# Editing a nanobody against a Nocardia spore coat protein U domain

The starting design was a 119-residue nanobody, modelled against the strands and a neighbouring loop of a spore coat protein U domain-containing protein from Nocardia.

Target sequence: MYARNLVTSLGALAAATALASGTANAAATLTVDSARETNGNAVISVSYQCTAGLGAELSITVRATPFLGSAVNGSSLAPANCIGQPQQATVTVNPVQLFGDSATFQSGSITDITVTVLDLTLNSPVTTTKKRFDHLG

Starting nanobody: EVQLVESGGGVVQPGGSLRLSCAASGFTMLLAIISWVRQAPGKGPEWVSSIFRLVDDTMYADSVKGRFTISRDNSKNTLYLQMNSLRPEDTALYYCAKDDRRDNRLDRSSQGTLVTVSS

Co-folded model of the target and the binder:
Amino acid sequence: MYARNLVTSLGALAAATALASGTANAAATLTVDSARETNGNAVISVSYQCTAGLGAELSITVRATPFLGSAVNGSSLAPANCIGQPQQATVTVNPVQLFGDSATFQSGSITDITVTVLDLTLNSPVTTTKKRFDHLG
Amino acid sequence: EVQLVESGGGVVQPGGSLRLSCAASGFTMLLAIISWVRQAPGKGPEWVSSIFRLVDDTMYADSVKGRFTISRDNSKNTLYLQMNSLRPEDTALYYCAKDDRRDNRLDRSSQGTLVTVSS
Repeated sequence: MYARNLVTSLGALAAATALASGTANAAATLTVDSARETNGNAVISVSYQCTAGLGAELSITVRATPFLGSAVNGSSLAPANCIGQPQQATVTVNPVQLFGDSATFQSGSITDITVTVLDLTLNSPVTTTKKRFDHLG
Repeated sequence: EVQLVESGGGVVQPGGSLRLSCAASGFTMLLAIISWVRQAPGKGPEWVSSIFRLVDDTMYADSVKGRFTISRDNSKNTLYLQMNSLRPEDTALYYCAKDDRRDNRLDRSSQGTLVTVSS
């Protein structure tokens, strides 16, 4: 049973709807261009193109695994401009910080990034991509 | 008013299992980034797991990966942490935290539920 299409979506009707959605969303695209460390934060550059209603949002998660120590995680939300034209965004992602303690993202870490464009009118994902960098720059 | 109420803690032997619940009110669980955090006696807090808004993506601390599972039931507005293969070092006060400010600051706003793993 091949039909799950859980690749960010579900079902055979989702595939047929994806053709219609592709037309409606102008074939949304999303790539993670770079990831680097600045002052303990991860700075993520993305390129995207989407069409959405009154509001859209980039959701970015970062898991960085340093050579020494435990993996560091963080997430951020940023506005997205889904007007059917190519866009670029640079988003700073702070590590998860607990009261009384802080982690930092470290240069050189193996870095796993997930970016999702969210349609806030529909409360649903438009597209998502995952990228692994061998070295947080 | 945002409220989080944890339950399901208790005393369990090593290798045992517990399921923690975090009942939420004042906001919609599906639209939030929610995390489990734990604090062992005499130690600072430790992030355990997160689940992200609108999607079922999850993240886990290395210390619990493969043993703990975060999930939510949107119809009950409740977050869960299934803890299997428990070890003495999992002994801690467990609480859930909502990331409202989008800066990854997971301040405690609830009492939590105590898990003790001992023989």

Numbering runs sequentially along each chain and follows no antibody scheme. Binder residues V37, P45, W47 and L106 gathered around L98 in the target loop, while L31, L54 and V55 covered a patch formed by target L118, N123 and P125. Binder D62 made a salt bridge with target R63, and binder R53 and R102 both paired with target E57. All structures and outcomes were computed rather than measured, with each effect judged by comparing predicted interfaces.

## Round 1: R53->I

With R53->I, the design came out far ahead in the prediction. The arginine had paired with target E57 and rested on L77, whereas isoleucine kept no regular contact. The whole binder shifted: V37 reached target F99, P45 reached target D101, and W47 traded target V96 for R63, while F52 and L54 also lost contacts. The benefit probably came from this repositioning, since the new side chain added no direct interaction. The variant became the working design.

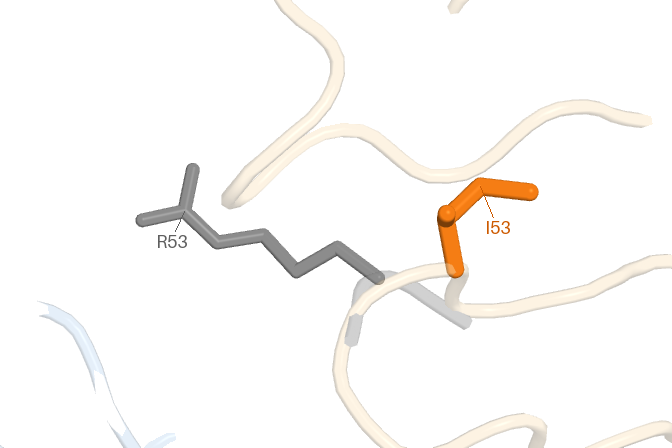
R53->I with the old binder laid onto the new pose, the old side chain gray and the new orange; target residues, blue in close-ups, are too distant to appear. Throughout, dashed lines are the polar contacts of just the one model drawn; the text follows the consensus of the predictions, so the two can differ.

## Round 2: L31->E, V55->K, R108->S

The edits L31->E, V55->K and R108->S ranked far worse and were discarded. Binder V55 had lain against target P125 and R108 against target F99, while L31 had no consistent partner. The variant could not be placed reliably, so its contacts are unknown. Introducing charges near a largely nonpolar patch may have hurt, as may shortening residue 108.

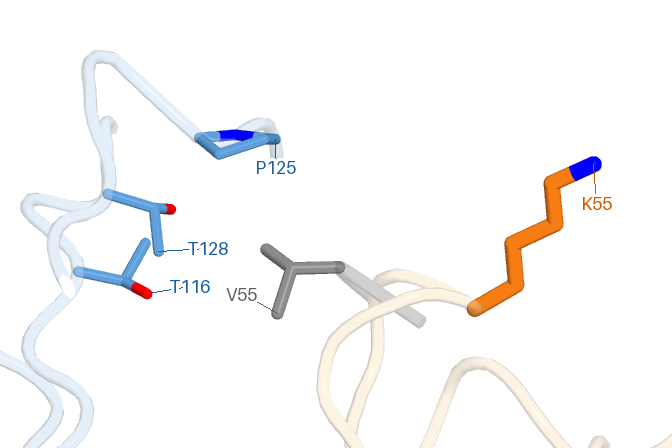
V55->K, with the variant laid onto the earlier pose, near target T116, P125 and T128.

## Round 3: L54->V, D103->R, N104->H

The modelled interface improved with L54->V, D103->R and N104->H, and all three were carried forward. Valine met target P125 as leucine had, and position 103 had no lasting contact in either form. Histidine kept the backbone hydrogen bond to target Q97 and added packing against target N94. That addition may have helped, but the edits were not tested separately.

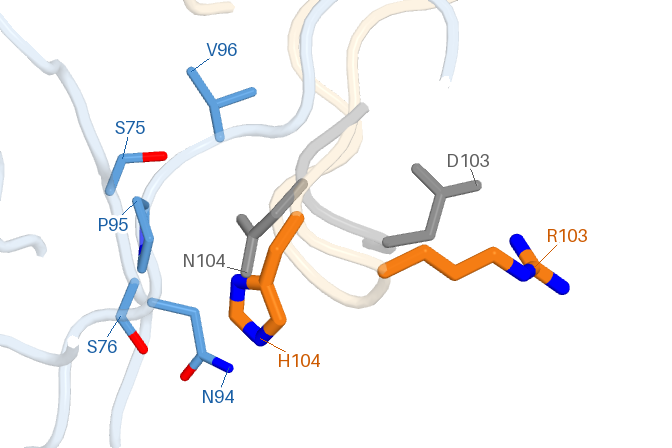
N104->H and D103->R, with target S75, S76, N94, P95 and V96.

## Round 4: F52->I

F52->I left the ranking about level, and the working design kept its phenylalanine. The ring had covered target S59 and L118, whereas isoleucine lay against target T61 and T114. Binder V54 picked up target L118, though binder D57 and Y60 each lost a contact. Another sizeable hydrophobic residue could apparently serve here through a roughly even exchange.

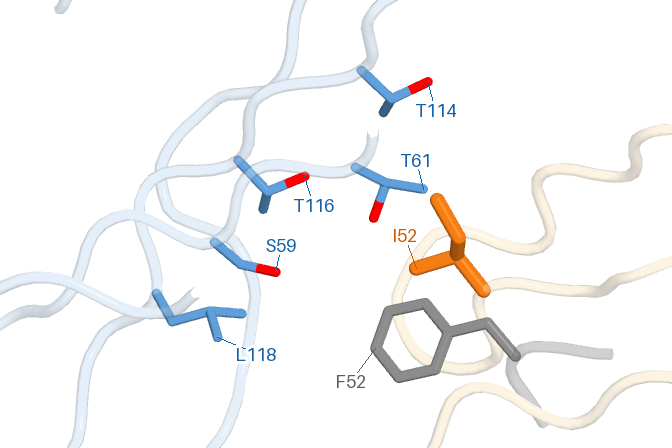
F52->I among target S59, T61, T114 and L118.

## Round 5: F52->D, D99->I, L106->R

Together, F52->D, D99->I and L106->R were predicted to weaken binding greatly, and none was kept. Aspartate 52 only grazed the strands, and isoleucine 99 exchanged a hydrogen bond to target S75 for packing against V96. Arginine 106 lost the leucine's hold on target V96 and L98, along with its backbone hydrogen bonds to Q97 and F99. Replacing two hydrophobic contact residues with charged ones probably outweighed the contacts gained elsewhere.

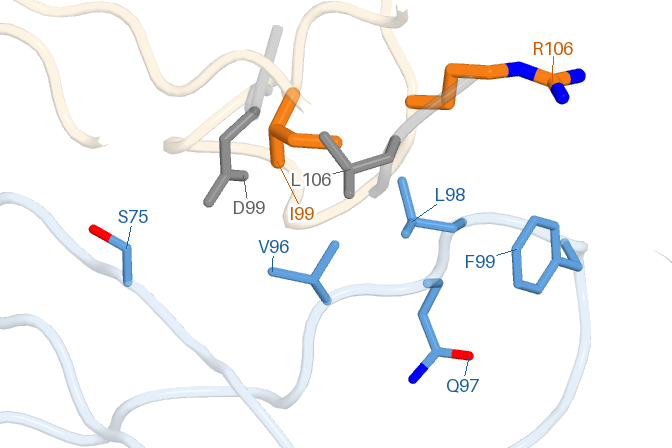
L106->R and D99->I beside target S75 and V96 to F99.

## Round 6: M29->Y, V55->I

The pair M29->Y and V55->I scored above the working design and was adopted. Position 29 had no settled target contact before or after. Isoleucine stayed on target P125, where its extra carbon may have improved the fit. Elsewhere, binder R102 regained its salt bridge with target E57, while W47 and D57 each shed a packing contact. Neither edit could be credited alone.

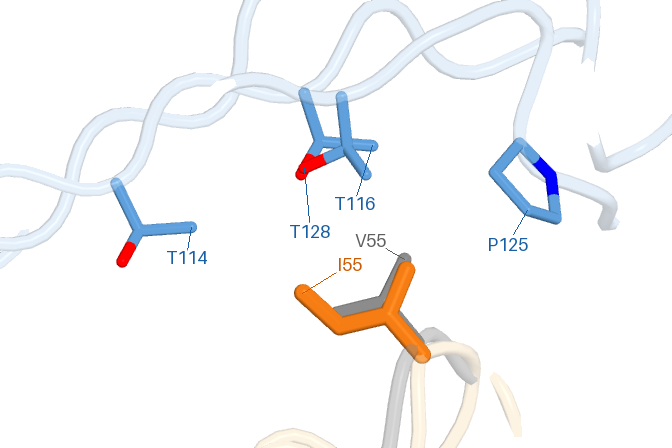
V55->I near target T114, T116, P125 and T128.

## Round 7: I55->L, R101->K, L106->H

The modelled interface deteriorated sharply under I55->L, R101->K and L106->H, so the working design stood. Leucine 55 still touched target P125. Binder R101 had hydrogen-bonded to target S59, S75 and the backbone of S76; lysine, with the same charge but no branched array of donors, kept only the bond to S59. Histidine 106 retained target V96 but lost L98 and both backbone bonds. The losses at either 101 or 106 could explain the decline.

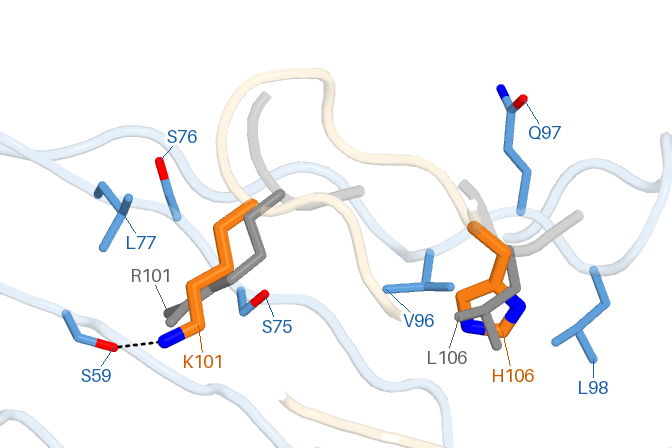
R101->K and L106->H with target S59, S75 to L77 and V96 to L98.

## Round 8: L31->W, F52->Y, R105->L

A variant carrying L31->W, F52->Y and R105->L came out behind in the prediction and was dropped. Tryptophan added target L120 to the existing contacts with L118 and N123, and leucine 105 settled against target Q97. Tyrosine gained a hydrogen bond to target S59 but left L118, and binder R102 lost its salt bridge. The added contacts apparently failed to repay these losses.

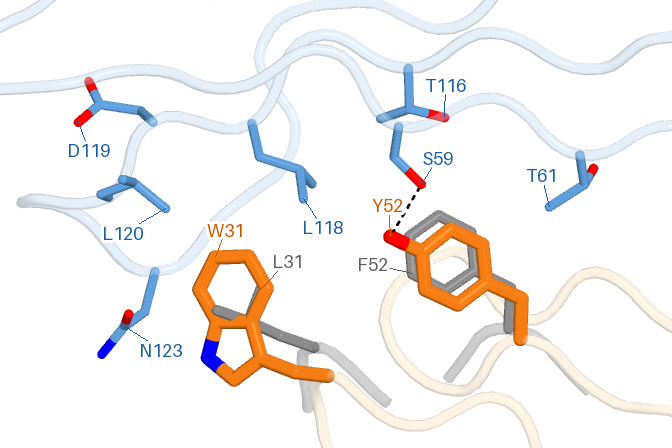
L31->W and F52->Y near target S59, L118, L120 and N123.

## Round 9: H104->S

H104->S scored about the same as the working design, which retained histidine. Serine preserved both the packing against target N94 and the backbone hydrogen bond with Q97. A bond between backbones needs no particular side chain, which may explain this tolerance.

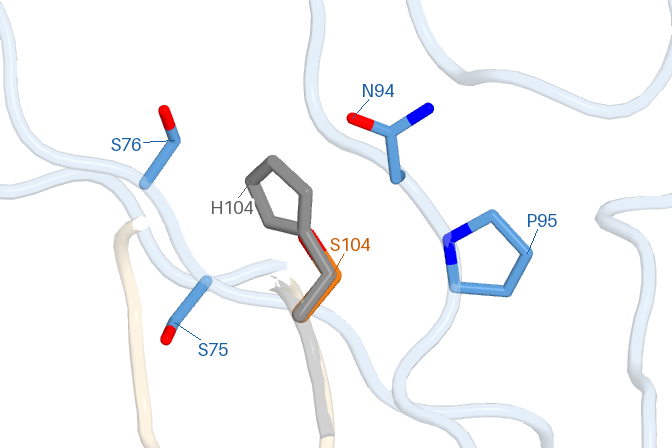
H104->S beside target S75, S76, N94 and P95.

## Round 10: L31->S, I55->V, H104->S

Combining L31->S, I55->V and H104->S ranked far worse, and the set was rejected. Positions 55 and 104 kept their partners, but serine 31 gave up the leucine's packing against target L118 and N123, and binder R102 parted from target E57. Since H104->S had been neutral alone, the smaller side chains at 31 and 55 were the likelier causes.

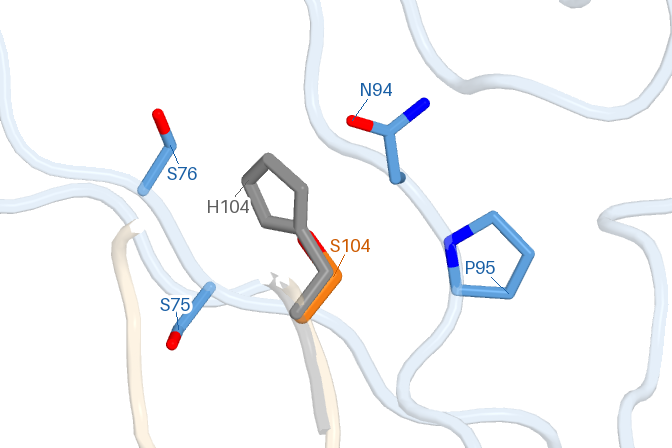
The H104->S edit of this variant, with target S75, S76, N94 and P95.

## Round 11: D57->P

On its own, D57->P was predicted to weaken binding severely and was not retained. Aspartate had supplied a hydrogen bond to target T114 and a salt bridge to K130, both residues that proline merely brushed. Binder V37, P45 and L106 also lost contacts with the target loop. Proline removed the charge and, by constraining the backbone, may have disturbed how the whole binder sat.

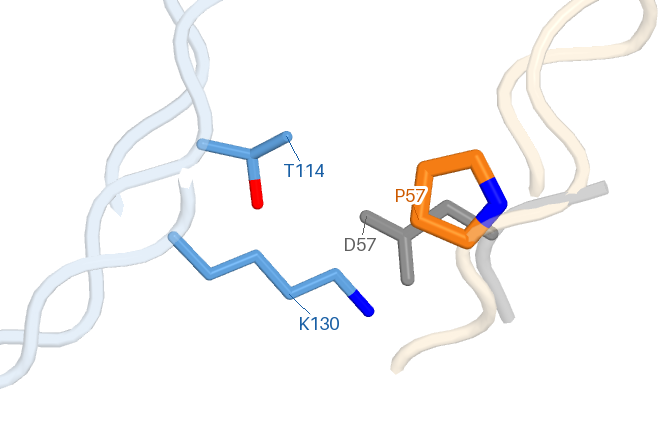
D57->P next to target T114 and K130.

## Round 12: T28->V, R101->T, H104->Y

With T28->V, R101->T and H104->Y, the variant scored far below the working design and was set aside. Position 28 lost only a marginal contact with target N123, and tyrosine 104 kept the histidine's partners. Threonine 101, however, lost all the arginine's hydrogen bonds and its packing against target L77, and the salt bridge from binder R102 also disappeared. The short side chain at 101 was the most plausible cause.

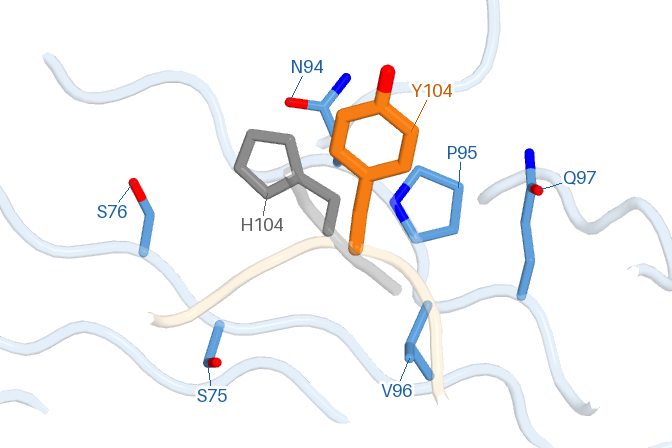
H104->Y near target S75, S76 and N94 to Q97.

## Round 13: I53->L, R101->V

I53->L with R101->V ranked worse, leaving the working design unchanged. Neither residue at 53 engaged the target consistently. Valine 101 lay against target S75 and S76, but its side chain could offer these serines no hydrogen bonds, which probably mattered. Binder F52 also lost target L118, and binder R102 lost target E57.

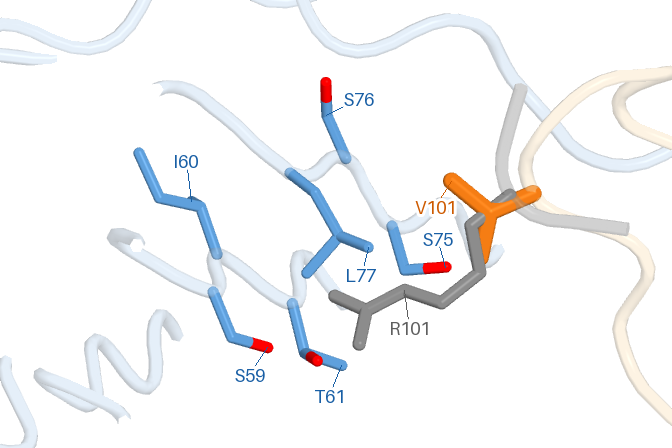
R101->V among target S59, T61, S75, S76 and L77.

## Round 14: I33->H, F52->S, M59->Q

The prediction put I33->H, F52->S and M59->Q far behind, and they were not carried forward. Position 33 remained at the fringe of the interface. Serine 52 abandoned target S59 and L118, glutamine 59 no longer leaned on target R63, and binder L106 lost both backbone bonds. As in round 5, a small polar residue at 52 seemed a poor substitute for the ring, though it was never tested alone.

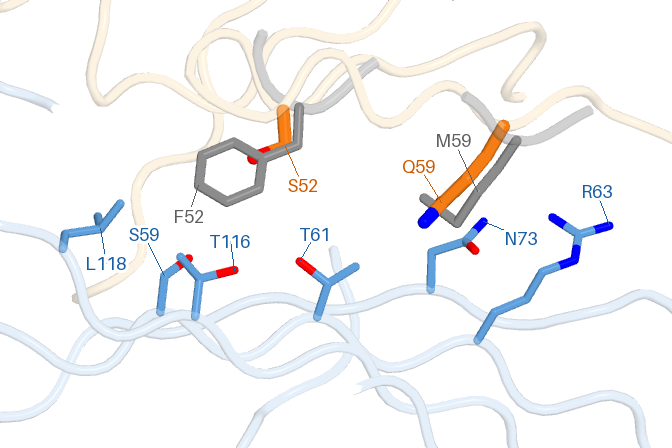
M59->Q and F52->S with target S59, T61, R63, N73 and L118.

## Round 15: I55->L, D57->E

After I55->L and D57->E, the modelled interface deteriorated, and neither edit was kept. Leucine still met target P125, and glutamate preserved the interactions with target T114 and K130, so the contacts did not explain the result. Altered branching at 55 or extra length at 57 may have carried a cost.

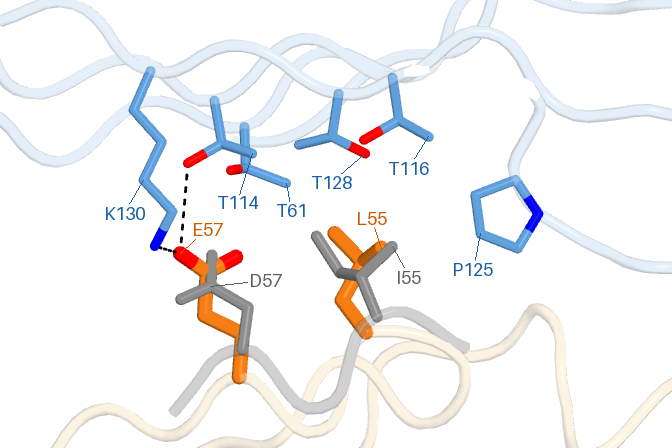
I55->L and D57->E near target T114, P125 and K130.

## Round 16: I55->V, R101->V

The combination of I55->V and R101->V scored far below the working design and was discarded. Valine 55 touched target P125 and T128. Valine 101 packed along target S75 to L77 without the arginine's hydrogen bonds, and binder L106 lost its backbone bonds to the loop. Nonpolar contact again seemed unable to replace the polar network at 101, although residue 55 may have contributed.

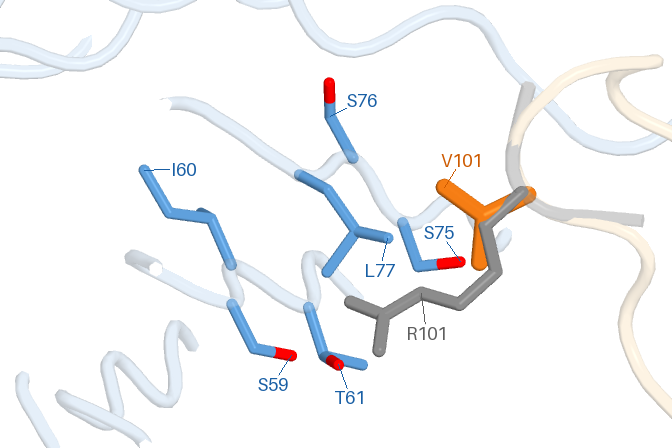
R101->V in this variant, beside target S59 to T61 and S75 to L77.

## Round 17: I55->M

I55->M came out behind in the prediction, so isoleucine stayed. Methionine reached target T116 and T128 as well as P125, but binder D57 lost its hydrogen bond to target T114 and binder R102 its salt bridge. The longer, more flexible side chain may have gained its contacts at the expense of better ones.

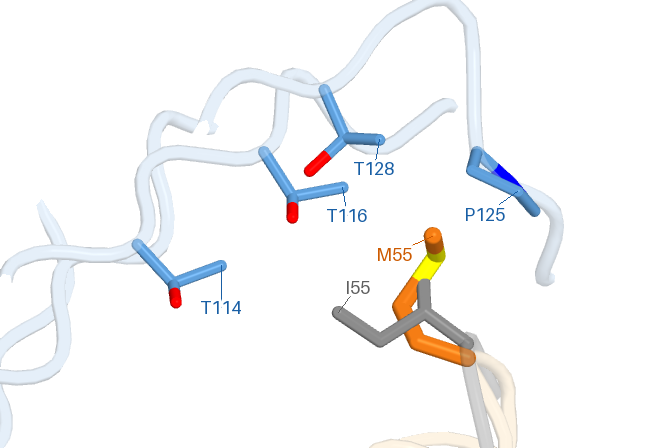
I55->M among target T114, T116, P125 and T128.

## The final design and what the target wants

The best design was the one reached in round 6, which ranked far better than the start. It carried M29->Y, R53->I, L54->V, V55->I, D103->R and N104->H.

Final nanobody: EVQLVESGGGVVQPGGSLRLSCAASGFTYLLAIISWVRQAPGKGPEWVSSIFIVIDDTMYADSVKGRFTISRDNSKNTLYLQMNSLRPEDTALYYCAKDDRRRHRLDRSSQGTLVTVSS

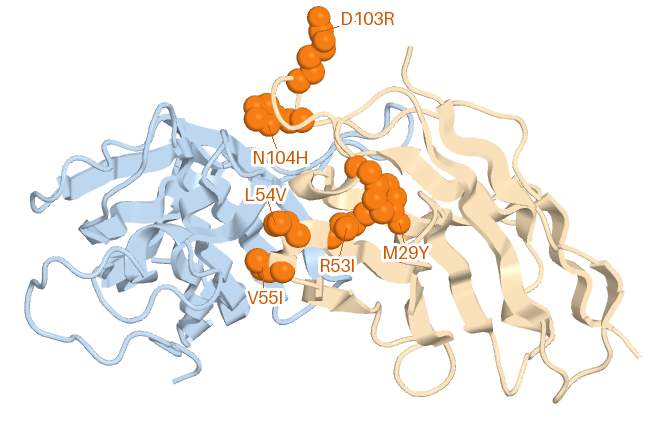
The final complex, with the target pale blue, the binder pale orange and side chains that differ from the start as orange spheres.

The predictions favor hydrophobic cover in two places. On the target loop from V96 to F99, binder L106 supplied packing and backbone hydrogen bonds, supported by V37, P45, Y95 and R108. Around target L118 and P125, the preferred binder residues were leucine at 31, phenylalanine or isoleucine at 52, and isoleucine at 55. At binder position 53, isoleucine was strongly preferred to arginine, apparently for the pose it allowed.

For the polar parts of the strands, the predictions favor arginine at 101, facing target S59, S75 and S76, and aspartate at 57, facing target T114 and K130. Salt bridges from binder D62 and R102 completed the interface, though neither residue was edited. Binder position 104 accepted histidine or serine about equally.

The edits to avoid, judging mostly from combined changes, are charged or small polar residues at the hydrophobic positions, fewer hydrogen bond donors at 101, proline at 57 and methionine at 55. A side chain that touched more of the target was not necessarily better, and the predictions favor one that fits while leaving the main hydrogen bonds in place.